# Reading a nanobody interface with a LuxR-type helix-turn-helix protein

The starting design was a 116-residue nanobody seated against a mostly helical patch of an HTH luxR-type domain-containing protein from Enterobacterales. All structures and binding outcomes here are predictions, with no experimental measurements behind them.

Target sequence: MQAFFSYDFTPYREVFPELPDAQLKTFVLYGQFYKVENIALKLDISVTTVYEHLNRVKEKHNITSLFELRLMFSSRTECHLLRKIDALLNI

Starting design: EVKLVESGGGLVQPGGSLRLSCAASGSTFILHVMGWYRQTPGKQRDLVADITTSGTIYYGDSVKGRFTISRDNTKNTVYLQMNSLKPEDTAVYYCYGIYDPDGFYWGQGTQVTVSS

Numbering runs sequentially along each chain, not by an antibody scheme, and residues belong to the binder unless marked as the target's.

His32 and Val33 of CDR1 joined Ile98 and Phe104 of CDR3 around target Tyr51. Asp50 of CDR2 and Tyr96 of CDR3 hydrogen-bonded to target Thr48, as Thr52 and Ser54 did to target Glu37. Framework Tyr37 hydrogen-bonded to target Glu52, and Asp102 formed a salt bridge with target Lys58.

## 1. Pro101 to Gly

Pro101, in CDR3, rested against target Leu66. With glycine there, the variant was predicted to bind tighter than the starting design. The Gly101 backbone hydrogen-bonded to target Asn55, probably because removing proline's ring let the loop adjust. This became the working design.

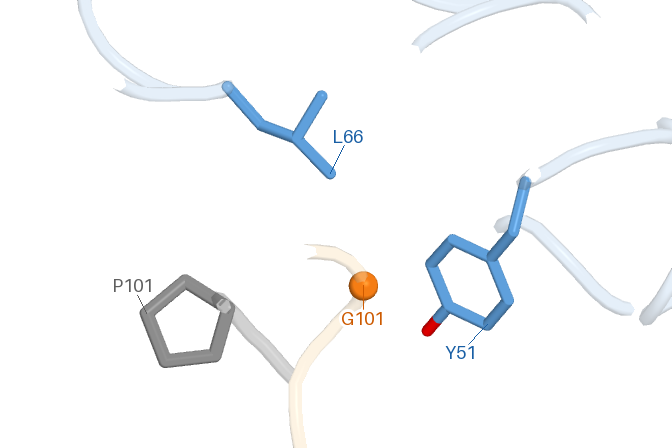
Pro101 to Gly with the old binder laid onto the new pose, the old residue in gray, the new in orange, and target Tyr51 and Leu66 in blue. Throughout, dashed lines are the polar contacts of just the one model drawn; the text counts only contacts that most of the models share.

## 2. Ile98 to Val

Ile98, in CDR3, lay against target Thr48 and Tyr51. Relative to the working design, valine made a poorer predicted binder. Val98 reached only the tyrosine, suggesting that isoleucine's extra carbon filled useful space.

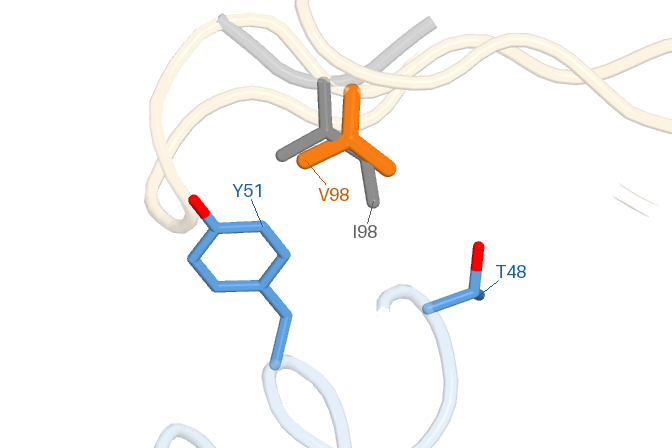
Ile98 to Val beside target Thr48 and Tyr51.

## 3. Tyr99 to Thr

Tyr99, in CDR3, had no consistent contact with the target. With threonine in its place, predicted binding stayed about the same. Thr99 grazed target Tyr51 and Asp102 settled against that ring, perhaps offsetting the loss of Gly101's bond to target Asn55. The change was not kept.

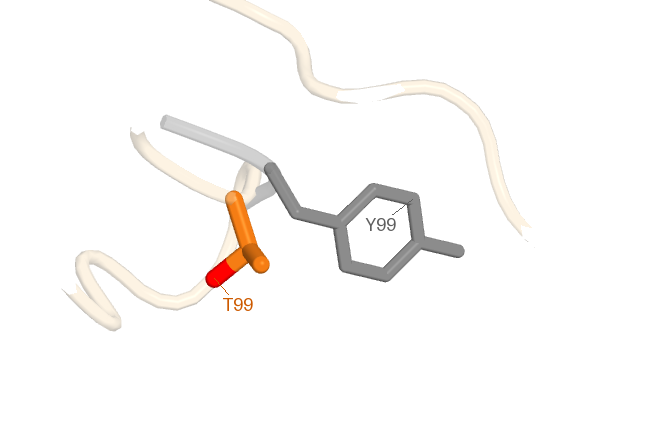
Tyr99 to Thr, with no target residue near enough to draw.

## 4. Tyr96 to Asp

Tyr96 both pressed against target Thr48 and hydrogen-bonded to it. When aspartate was introduced, modelled binding declined. Asp96 scarcely reached the threonine, and Gly101's bond to target Asn55 disappeared. Aspartate was probably too short to replace tyrosine's ring and hydroxyl.

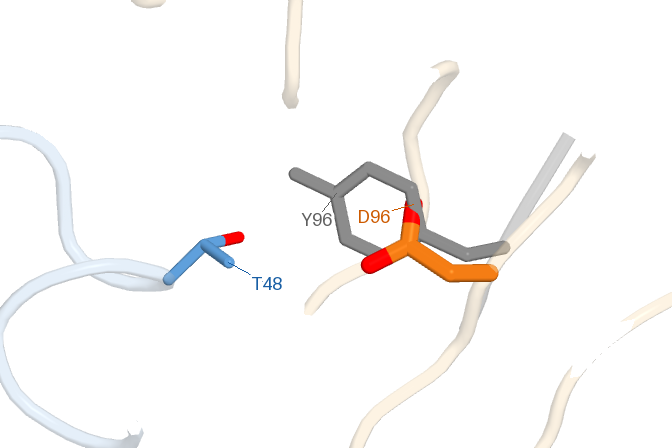
Tyr96 to Asp beside target Thr48.

## 5. Asp50 to Met and Tyr58 to Ser

In CDR2, Asp50 hydrogen-bonded to the backbone and side chain of target Thr48, while Tyr58 covered target loop residues Ile45 and Ser46. The variant's predicted binding fell far below the working design's. Neither new residue could be placed reliably. Losing a carboxylate acceptor and an aromatic surface could each have hurt, but their effects were not separated.

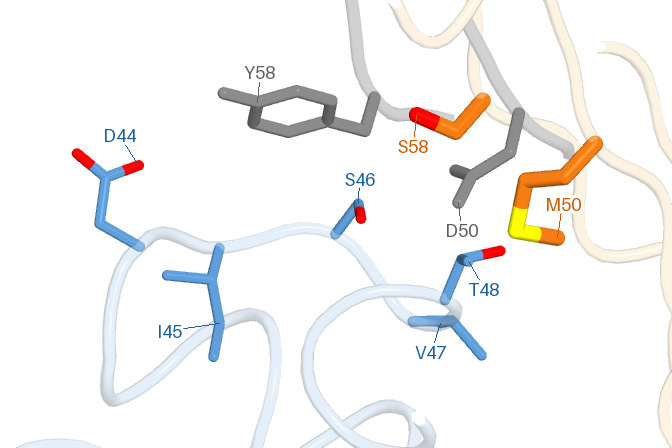
Asp50 to Met and Tyr58 to Ser beside the target stretch from Asp44 to Thr48.

## 6. Asp100 to Ile

Asp100, in CDR3, only brushed target Tyr51 and Leu66. The outcome of changing it to isoleucine was a predicted loss of binding. The pose was uncertain, and the faint original contacts do not explain the loss.

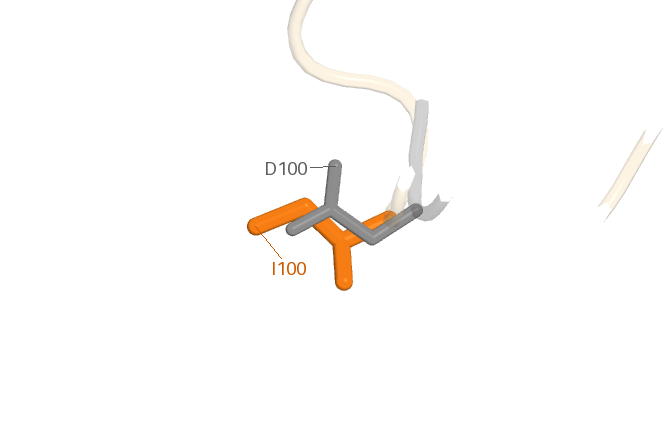
Asp100 to Ile, with no target residue within drawing distance.

## 7. Thr56 to Leu

Thr56, in CDR2, leaned on target Glu37. Against the working design, the leucine variant was predicted to bind tighter. Leu56 kept that contact and also reached target Leu41, so added hydrophobic packing on the helix was the likely benefit. The change was carried forward.

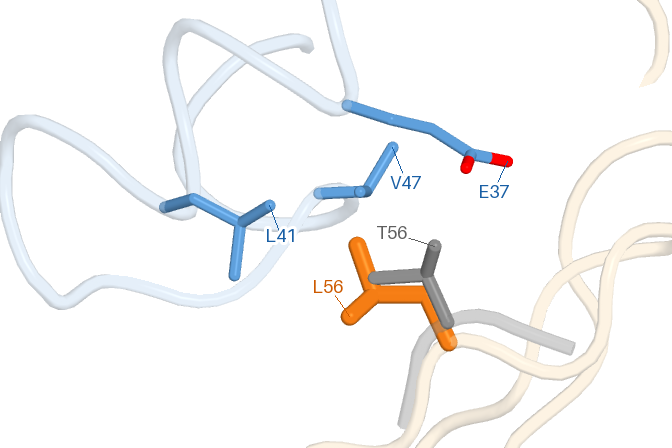
Thr56 to Leu near target Glu37, Leu41 and Val47.

## 8. Asp50 to Ser

Asp50 still hydrogen-bonded to target Thr48, backbone included. Serine made the nanobody a poorer binder in the prediction. Ser50 merely skimmed target Ser46 and Thr48, suggesting that a short hydroxyl side chain could not stand in for the carboxylate.

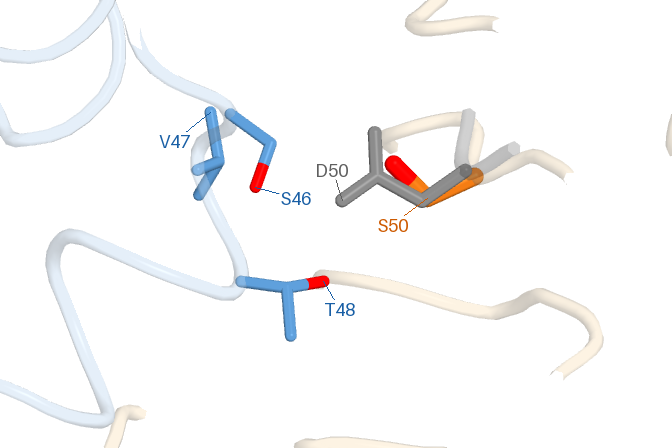
Asp50 to Ser near target Ser46, Val47 and Thr48.

## 9. His32 to Tyr and Asp100 to Leu

His32 hydrogen-bonded to target Glu37 and Tyr51 and lay against the latter, while Asp100 lightly touched target Tyr51 and Leu66. With both changes, computed binding went down.

Tyr32 contacted target Glu37 and Tyr51 but bonded only to the glutamate, and Leu100 just grazed the tyrosine. Val33 lost its packing against target Tyr51, Gly101 its bond to target Asn55, and Asp102 a bond to the backbone of target Leu66. Either change could have unsettled these neighbors.

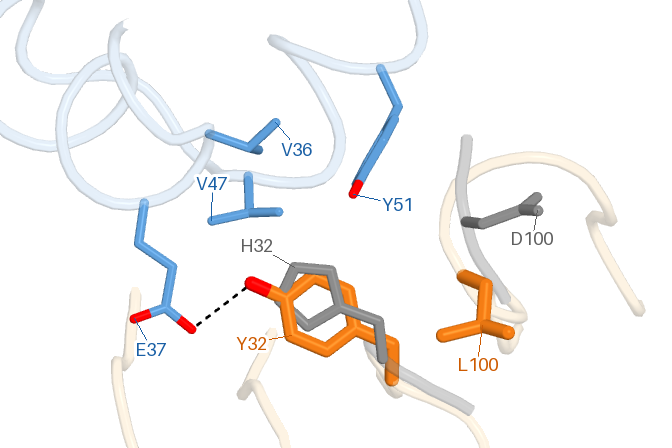
His32 to Tyr and Asp100 to Leu, with target Val36, Glu37, Val47 and Tyr51.

## 10. Leu56 to Phe

Leu56 sat against target Glu37 and Leu41. When phenylalanine was introduced, predicted binding declined. Phe56 kept those partners and added target Ala40 and Val47, so the contacts alone do not explain the result. The rigid ring may have fitted less comfortably than leucine.

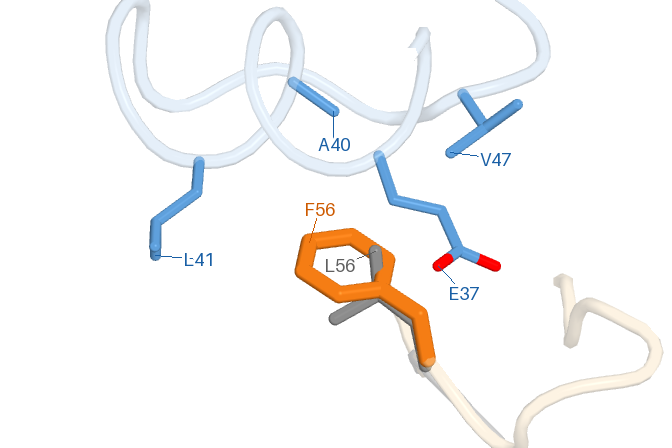
Leu56 to Phe among target Glu37, Ala40, Leu41 and Val47.

## 11. Thr52 to Met and Phe104 to Asn

Thr52, in CDR2, nestled against target Glu37 and Val47, hydrogen-bonding to the former. Phe104 lay on target Tyr51 and Glu52. The variant was predicted to underperform the working design by a wide margin. No dependable pose emerged, so crowding at 52 and lost aromatic packing at 104 both remained possible causes.

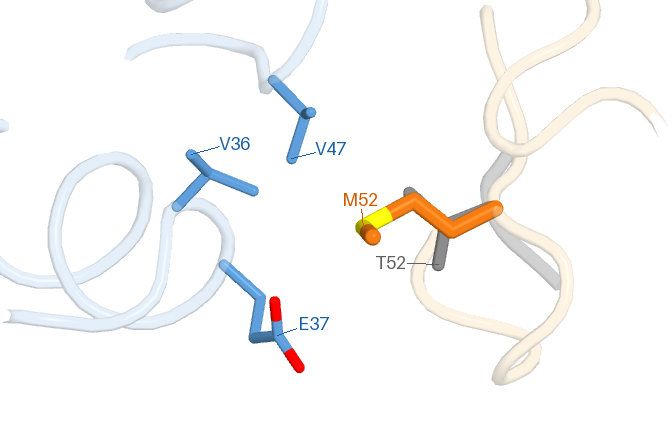
Thr52 to Met near target Val36, Glu37 and Val47.

## 12. Tyr99 to Thr and Gly103 to Arg

Neither original CDR3 residue made lasting contact with the target. The outcome of the pair was a predicted gain in binding, and both changes entered the working design.

Thr99 brushed target Tyr51, and Arg103 found no stable target partner. Asp102, however, gained packing against target Tyr51 and Leu66 and a hydrogen bond to target Asn55. Its bond to the target Leu66 backbone went, as did Gly101's to target Asn55. The benefit probably came indirectly, through loop shape. Thr99 alone had been neutral in an earlier background, which pointed to Arg103 or the combination.

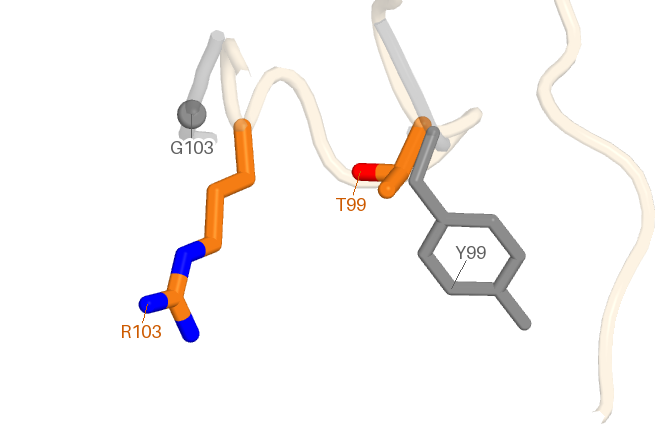
Tyr99 to Thr and Gly103 to Arg, with no target residue close enough to show.

## 13. Thr52 to Asp

Thr52 touched target Val47 and hydrogen-bonded to target Glu37. The aspartate variant was predicted to bind far more weakly than the working design. Asp52 put a negative charge beside that glutamate, and Ser54 lost its bond to it too. Repulsion between the carboxylates was the likely cause.

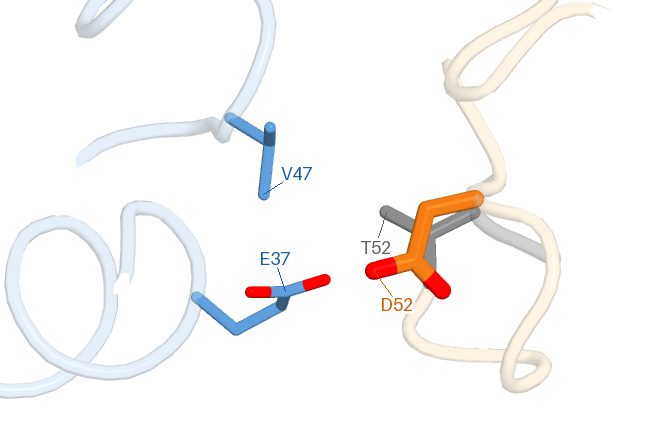
Thr52 to Asp beside target Glu37 and Val47.

## 14. Asp100 to Glu and Asp102 to Glu

Asp100 skimmed target Tyr51 and Leu66. Asp102 packed against both, hydrogen-bonded to target Asn55 and paired with target Lys58. Lengthening both acids made a poorer predicted binder. Glu102 kept the salt bridge but lost the hydrogen bond, while Glu100 only grazed target Tyr51. Preserving charge was evidently not enough, though neither change could be singled out.

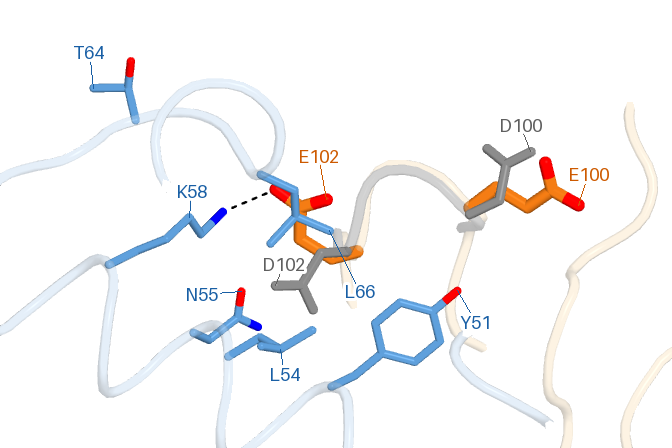
Asp100 to Glu and Asp102 to Glu, with target residues including Tyr51, Asn55, Lys58 and Leu66.

## 15. Ser54 to Gly

Ser54, in CDR2, hydrogen-bonded to target Glu37. With glycine there, modelled binding stayed put. Gly54 made no regular contact and Thr52 also lost its bond to the glutamate, while Asp102 gained one to the backbone of target Asn55. The lost bonds may have been worth little, or were compensated. Ser54 was retained.

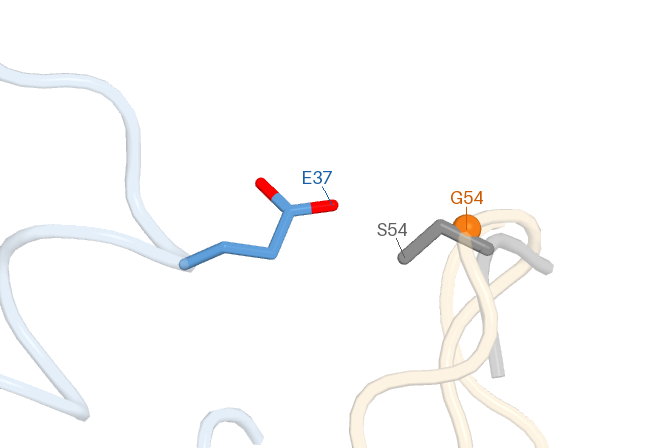
Ser54 to Gly beside target Glu37.

## 16. Asp102 to Met

Asp102 engaged target Tyr51, Asn55, Lys58 and Leu66. When methionine was introduced, predicted binding held steady. Met102 lay against all of these and target Leu54, so broader packing may have replaced the salt bridge and hydrogen bond. The working design was unchanged.

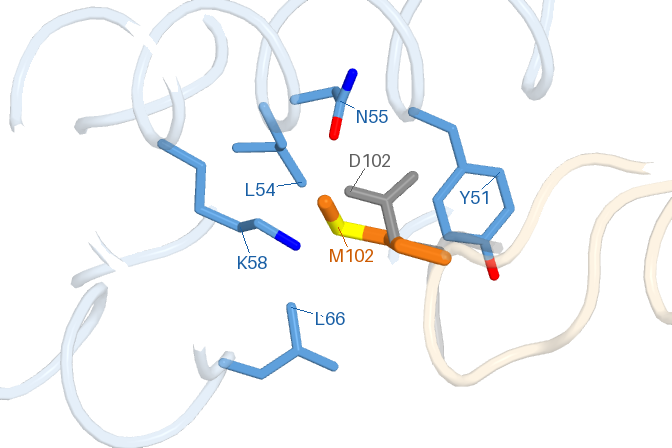
Asp102 to Met among target Tyr51, Leu54, Asn55, Lys58 and Leu66.

## 17. Asp102 to Asn

Asp102 paired its charge with target Lys58, and asparagine offered a similar shape without charge. The outcome was no real change in predicted binding. Asn102 kept the packing against target Tyr51 and Leu66 and the bond to target Asn55, suggesting that the salt bridge was dispensable. Asp102 stayed.

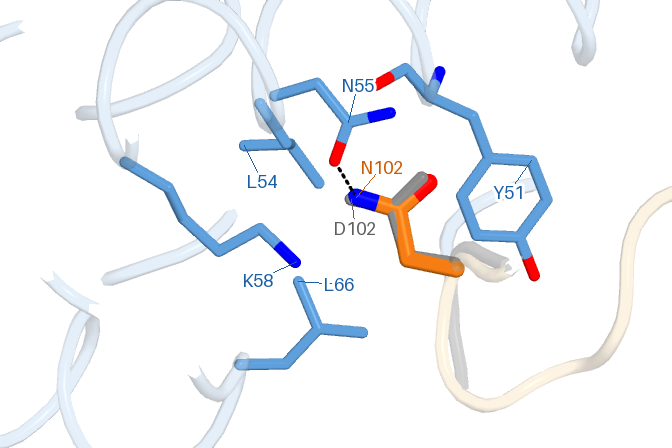
Asp102 to Asn among target Tyr51, Leu54, Asn55, Lys58 and Leu66.

## The resulting design

The best design combined Pro101 to Gly, Thr56 to Leu, Tyr99 to Thr and Gly103 to Arg. It was predicted to bind far better than the start, with moderate confidence in the modelled interface.

Final design: EVKLVESGGGLVQPGGSLRLSCAASGSTFILHVMGWYRQTPGKQRDLVADITTSGLIYYGDSVKGRFTISRDNTKNTVYLQMNSLKPEDTAVYYCYGITDGDRFYWGQGTQVTVSS

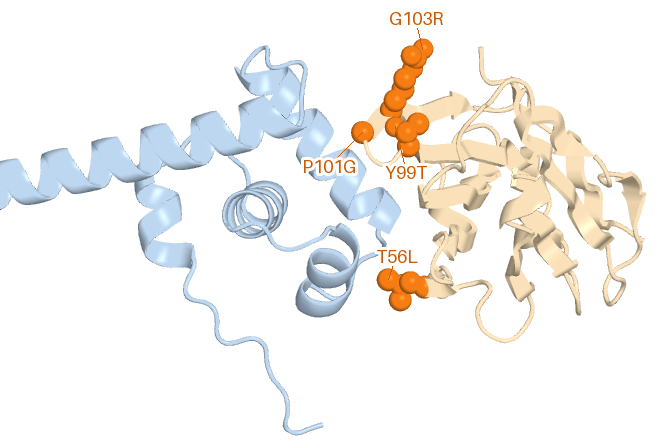
The whole final complex, with the target pale blue, the binder pale orange and side chains that differ from the start as orange spheres.

## What this target wants from a binder

Around target Thr48, the predictions favored side chains with enough reach: Asp50 and Tyr96 for hydrogen bonds, and Ile98 for packing. Shortening any of them was disfavored. Target Tyr51 stayed surrounded by His32, Val33, Ile98 and Phe104, although of these only Ile98 was changed alone.

Near target Glu37, the predictions favored small, neutral threonine at 52, where an acid is best avoided. Position 56 favored a medium aliphatic side chain reaching target Leu41, with leucine ahead of both threonine and phenylalanine.

In CDR3, they favored glycine at 101 and the pairing of Thr99 with Arg103, probably for loop shape. Every variant replacing Asp100 fared worse, for unclear reasons. Position 102 tolerated methionine or asparagine and position 54 tolerated glycine, so not every polar contact was needed for predicted binding.